# Editing a minibinder against a cupin domain protein

The target is a cupin domain protein from Actinomycetes: MTTWVLSGDDGRNGLTVARIRVVRPASRRPEDQRVHPGRDWFTVLSGTIELLLGEREVLVHEGEAASFSTMTPHAFGARGGPAEVIAVFDPDGERNHVDA

The starting design is a 94-residue minibinder: MSKYKEKRYVPKEPNPEGVKERIVRTKSDEEVDEDDLETAKIAFKEIKESLEKKGRKRKRFIIFDEGMLEFDKALAVLLLKEGIDVLINVVEEQ

Modelled complex:
């Protein structure tokens, strides 16, 4: 997974905007799911993202976006090949999504 | 909703009481928070480039557990200004 942070130091509302290339499937292990304060938003530029959100499995396809509370256990990954997304998340999300 | 439903998010376990769909009909002159707008512009720049390359004219937002946030609204306004249709599905937790 490769992440390009786009927002720089100028995050006026405390949010980070990043472009992310995702190549691996979402981990199905419960211990790999994340919980943190805030809310994530992402849109799929190409490919398909599988989003594990609580007990849901959600496919988010090219041309679609998802917005959800990060207090719900979550994980995401690419399905069927590499995917690229634009993601927007808070500082806690940055620690959980950027250090891949 | 015809062919587009087959390519879009459909909740695995639809909540008949909590599943909502809202169409954003607000014009590009709707007021939005300036800080949210600036953040949305960063995302919008990348999204616009991708949409142009793919020839897409619609973006679907799937919002879980609550209504539209100010960031989502700011981004929708930017997309509408470019003639991109925005379709919003709100999915609520049971």
């Amino acid at each position: 997974m490769t992440t390009w942070v786009l927002s720089g130091d100028d995050g006026r509302n405390g949010l980070t905007v990043a472009r992310i290339r995702v190549v691996r499937p979402a981990s199905r292990r419960p211990e790999d799911q994340r919980v943190h304060p805030g809310r994530d938003w992402f849109t799929v530029l190409s490919g398909t993202i599988e989003l594990l959100l609580g007990e849901r499995e959600v496919l988010v396809h090219e041309g679609e976006a998802a917005s959800f509370s990060t207090m719900t256990p979550h994980a995401f990954g690419a399905r069927g090949g590499p995917a690229e997304v634009i993601a927007v998340f808070d500082p806690d999300g940055e620690r959980n999504h950027v250090d891949a | 909703m015809s062919k587009y439903k087959e390519k879009r998010y459909v909740p695995k376990e639809p909540n008949p009481e909590g599943v909502k769909e809202r169409i954003v009909r607000t014009k590009s002159d709707e007021e939005v928070d300036e800080d949210d707008l600036e953040t949305a512009k960063i995302a919008f720049k990348e999204i616009k480039e991708s949409l142009e390359k793919k020839g897409r004219k619609r973006k679907r937002f799937i919002i879980f557990d609550e209504g539209m946030l100010e960031f989502d609204k700011a981004l929708a306004v930017l997309l509408l200004k470019e003639g991109i249709d925005v379709l919003i599905n709100v999915v609520e937790e049971q």

The site consists mostly of target β-strands and nearby loops. The binder's second strand pairs with the target backbone at G63, A65 and S67. Its first helix runs past target N13, L6, R19 and L45, while its second helix lies against target W41. All structures and binding changes described here are computational predictions, not laboratory observations.

## Step 1: I42V

I42V leaves predicted binding about the same. In the binder's first helix, isoleucine rests against target L6, S7 and V17. Valine, one carbon shorter, loses S7 but keeps both hydrophobic partners, which may be all this position needs. The edit is not kept.

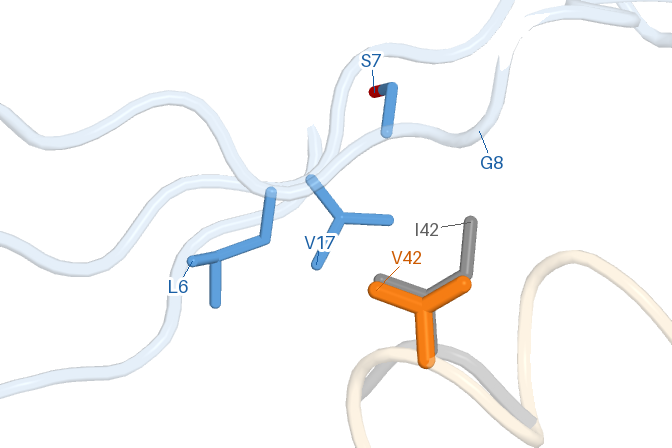
I42V near target L6, S7 and V17, with the old side chain in gray, the new one in orange and target residues in blue. Throughout, dashed lines are the polar contacts of just the one model drawn; the discussion ignores those that don't recur across predictions.

## Step 2: R56I

R56I performs much like the starting design in silico and is set aside. The binder's loop arginine forms a salt bridge with target E62, whereas isoleucine only grazes E62 and G63. The bridge seems dispensable, perhaps because binder K54 also pairs with E62.

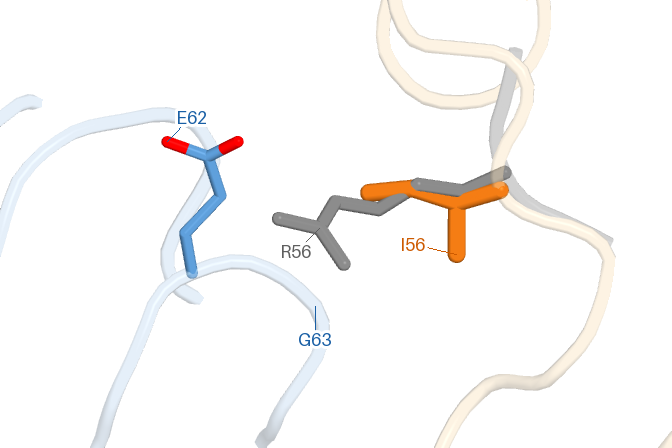
R56I beside target E62 and G63.

## Step 3: L75K

With L75K, the design is expected to be a weaker binder, so leucine stays. Both side chains reach target W41 from the binder's second helix, but lysine brings a charge to a spot where leucine offers a purely hydrophobic surface. That may be the cost, although other contacts change too: binder R56 loses its salt bridge to target E62, and binder R60 its backbone hydrogen bond to target G63.

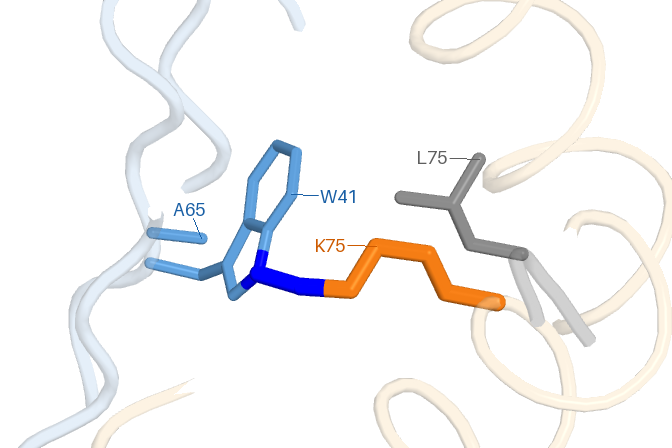
L75K with target W41 and A65.

## Step 4: F71L

F71L makes no appreciable difference in silico and is dropped. Phenylalanine in the binder's second helix touches target W41 and V88, while leucine reaches only V88. Binder S50 also loses its hydrogen bond to target L45. A smaller hydrophobic side chain apparently suffices at position 71.

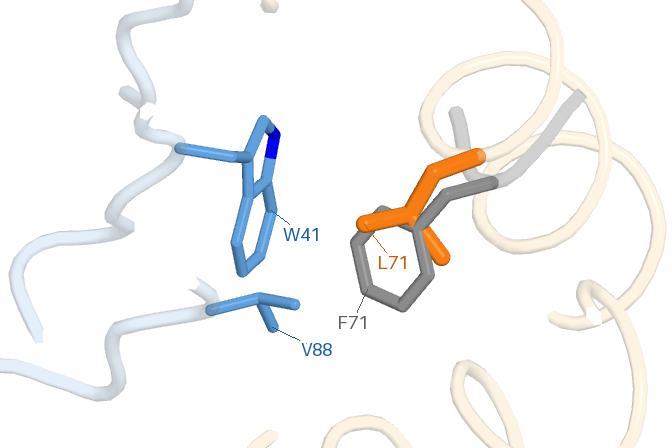
F71L with target W41 and V88.

## Step 5: D35E

Predicted binding holds steady with D35E, which is not adopted. Aspartate in the binder's first helix lies against target R12. The longer glutamate keeps the negative charge but merely brushes target N13, suggesting that the original contact contributes little.

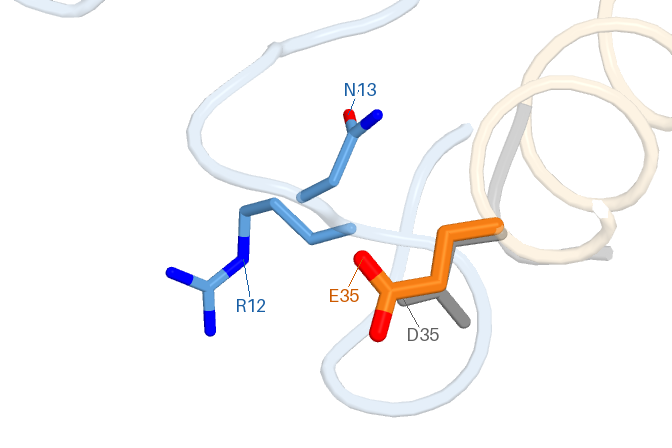
D35E near target R12 and N13.

## Step 6: Y9E

The Y9E variant is level with the starting design in silico, so tyrosine remains. Neither side chain makes lasting contact with the target from this binder loop. A salt bridge appears elsewhere, between binder D35 and target R12, without an evident benefit.

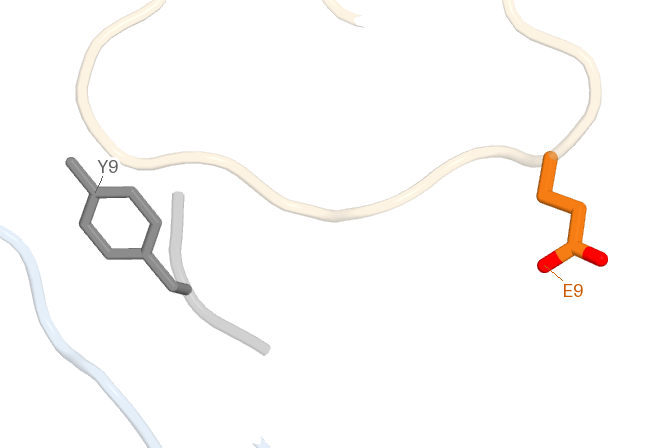
Y9E, with the old binder laid onto the new pose and no target residue close enough to draw.

## Step 7: D72H

D72H is expected to bind about as well as the starting design and is not retained. Like aspartate, histidine hydrogen-bonds to target W41 from the binder's second helix, and it adds contact through its ring. The pose shifts, however. Binder M68 gains contact with target R39 and W41, while the first helix loses hydrogen bonds to target N13 and L45. Gains and losses may cancel.

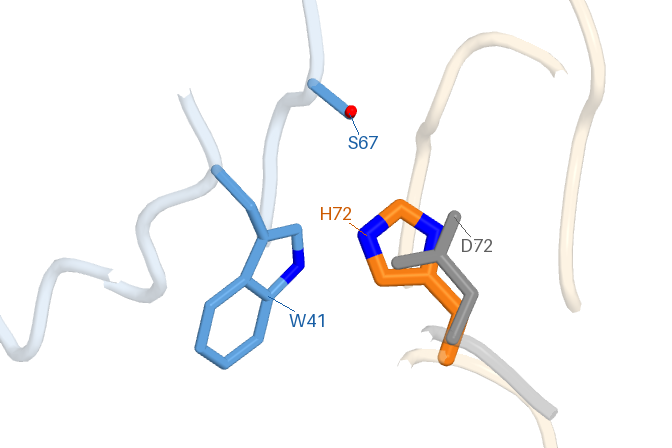
D72H with target W41 and S67.

## Step 8: S50V

S50V neither helps nor hurts in silico, and serine stays. Its hydroxyl, in the binder's first helix, hydrogen-bonds to the backbone of target L45. Valine cannot make that bond but still touches L45, so nonpolar contact seems an adequate substitute.

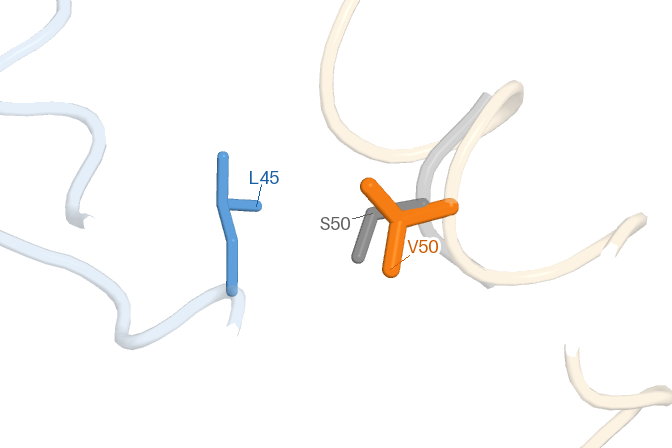
S50V beside target L45.

## Step 9: K59F

K59F outperforms the starting design in silico and becomes the best design so far. Lysine in the binder's second strand hydrogen-bonds to target T43 and touches G63. Phenylalanine gives up the bond and lies across T43, G63 and A65. These small residues offer a largely nonpolar surface, which plausibly suits a flat ring better than a flexible, charged chain. Elsewhere, binder D35 gains a salt bridge to target R12, and binder F61 loses contact with target A65.

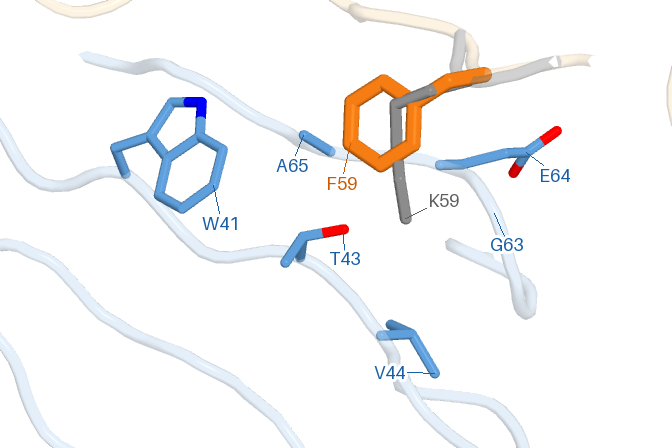
K59F among target W41, T43, G63 and A65.

## Step 10: S50A

Added to the K59F design, S50A leaves predicted binding essentially unchanged and is not kept. Alanine, like valine, touches target L45 without bonding to its backbone. This again suggests that the binder's hydroxyl is optional, though a new salt bridge between binder D65 and target R39 could mask a loss.

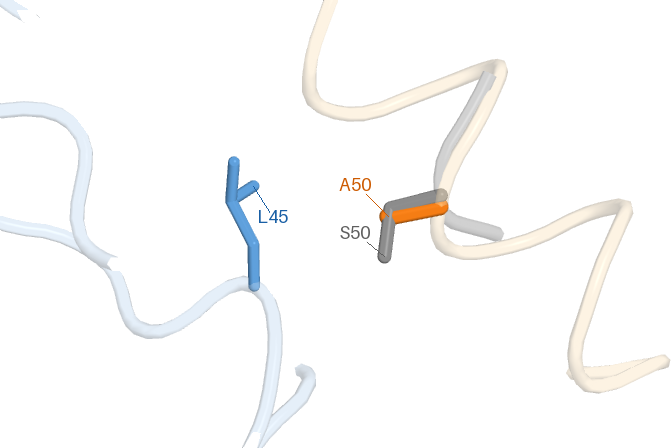
S50A beside target L45.

## Step 11: R56K

R56K ties with the best design so far in silico, so arginine remains. Lysine preserves the positive charge in this binder loop, yet it only skims target E62 and the salt bridge disappears. As with isoleucine, losing the bridge has no evident cost.

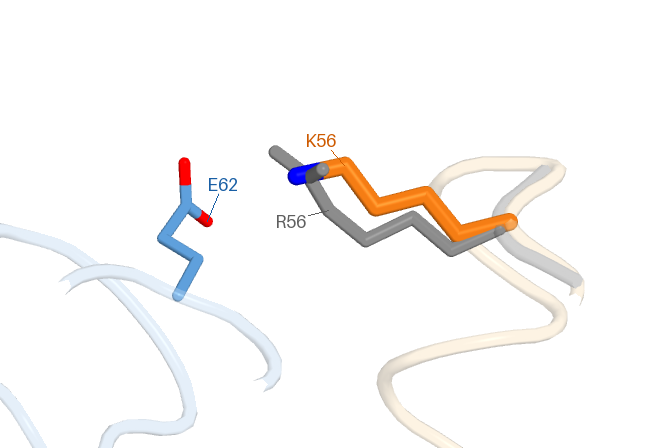
R56K near target E62.

## Step 12: E66R

E66R has little effect on predicted binding and is set aside. Glutamate in the loop after the binder's second strand makes only glancing contact with target R39, and arginine has no persistent partner. The position is probably too peripheral for a charge reversal to matter.

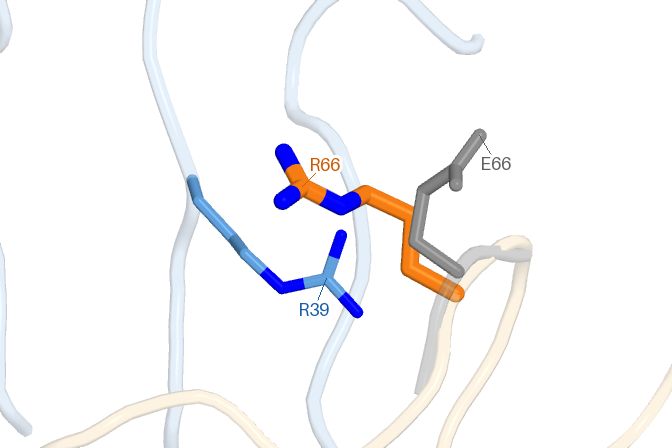
E66R near target R39.

## Step 13: D72S

With D72S, the design is expected to be a much stronger binder, and the edit joins K59F in the best design so far. Serine keeps the hydrogen bond to target W41 with a smaller, uncharged side chain. The neighboring binder loop also changes its contacts: D65 now meets target F68 and S69, and the backbone bond to target R39 passes from binder F64 to G67.

Serine may avoid the cost of burying a carboxylate while leaving room for the loop to settle. Histidine, tried before K59F was present, also kept the W41 bond but brought no gain, so small size may matter as well as charge.

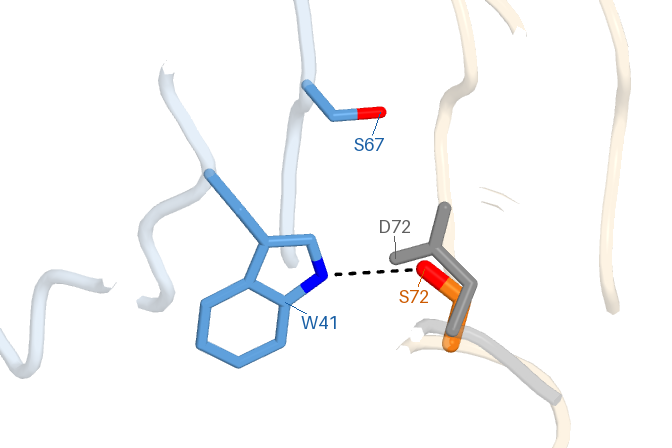
D72S with target W41 and S67.

## Step 14: S72W

S72W underperforms the best design so far in silico, and serine is retained. The binder's new tryptophan presses against target W41 but loses the hydrogen bond that aspartate, histidine and serine all make. Binder F59 also loses contact with target A65. The missing bond, the extra bulk or both could explain the decline.

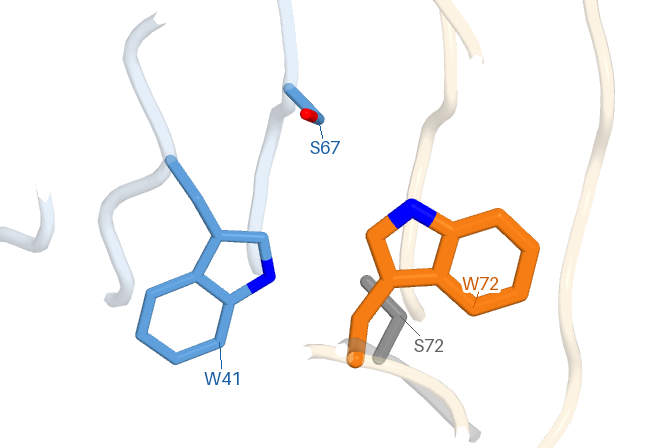
S72W with target W41 and S67.

## Step 15: I63M

Predicted binding hardly moves with I63M, which is not adopted. Although this position belongs to the binder's pairing strand, both isoleucine and methionine make only faint contact with target S67. The side chain seems to have little role at the interface.

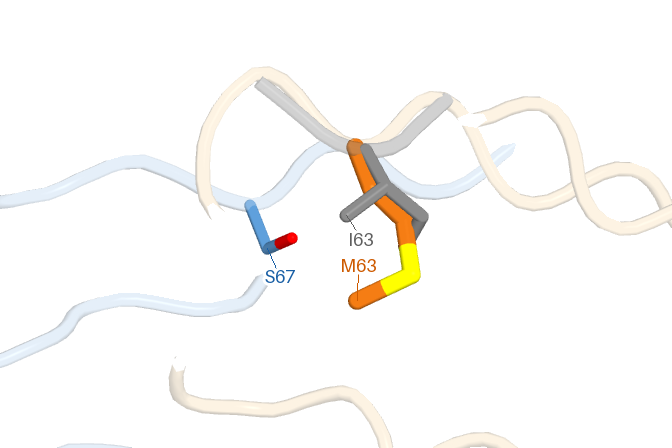
I63M near target S67.

## Step 16: F61L

F61L matches the best design so far in silico and is not carried forward. Phenylalanine in the binder's second strand contacts target W41. Leucine keeps that contact and adds target A65, while binder F59 now reaches W41 too. Hydrophobic cover seems sufficient here, with or without an aromatic ring.

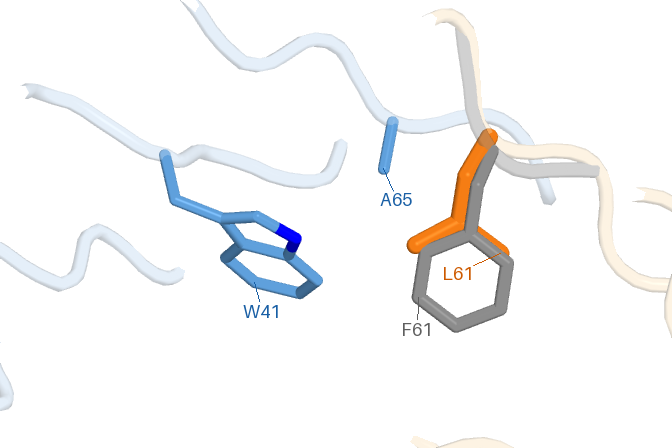
F61L with target W41 and A65.

## The final design

The best design overall carries K59F and D72S and is expected to be a much stronger binder than the start, with a confidently predicted interface.

Its sequence is: MSKYKEKRYVPKEPNPEGVKERIVRTKSDEEVDEDDLETAKIAFKEIKESLEKKGRKRFRFIIFDEGMLEFSKALAVLLLKEGIDVLINVVEEQ

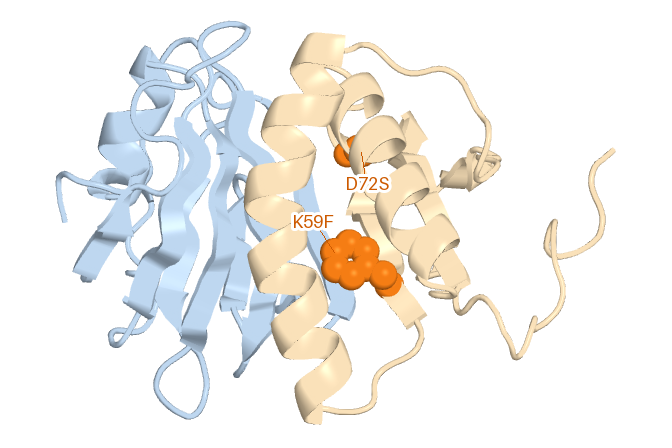
The final complex, with the target in pale blue, the binder in pale orange and the changed side chains as orange spheres.

## What this target wants from a binder

The predictions favor an interface built on strand pairing and hydrophobic cover. Binder R60, I62 and F64 bond through their backbones to target G63, A65 and S67, and binder F64 also nestles among target L53, R56, V58 and F68. In the first helix, binder E46 forms a salt bridge with target R19. These positions were not edited, so their side-chain preferences remain untested.

The clearest preferences lie around target W41 and the adjacent T43, G63 and A65 patch. The predictions favor phenylalanine over lysine at binder position 59, a small, uncharged hydrogen-bonding residue such as serine at 72, and hydrophobic leucine at 75. Binder F61, M68 and F71 complete the cover of W41, with leucine tolerated at either 61 or 71.

The substitutions tried at binder positions 9, 35, 42, 50, 56, 63 and 66 make little predicted difference. The choices to avoid, according to the predictions, are lysine at 59 or 75 and a charged or bulky side chain at 72.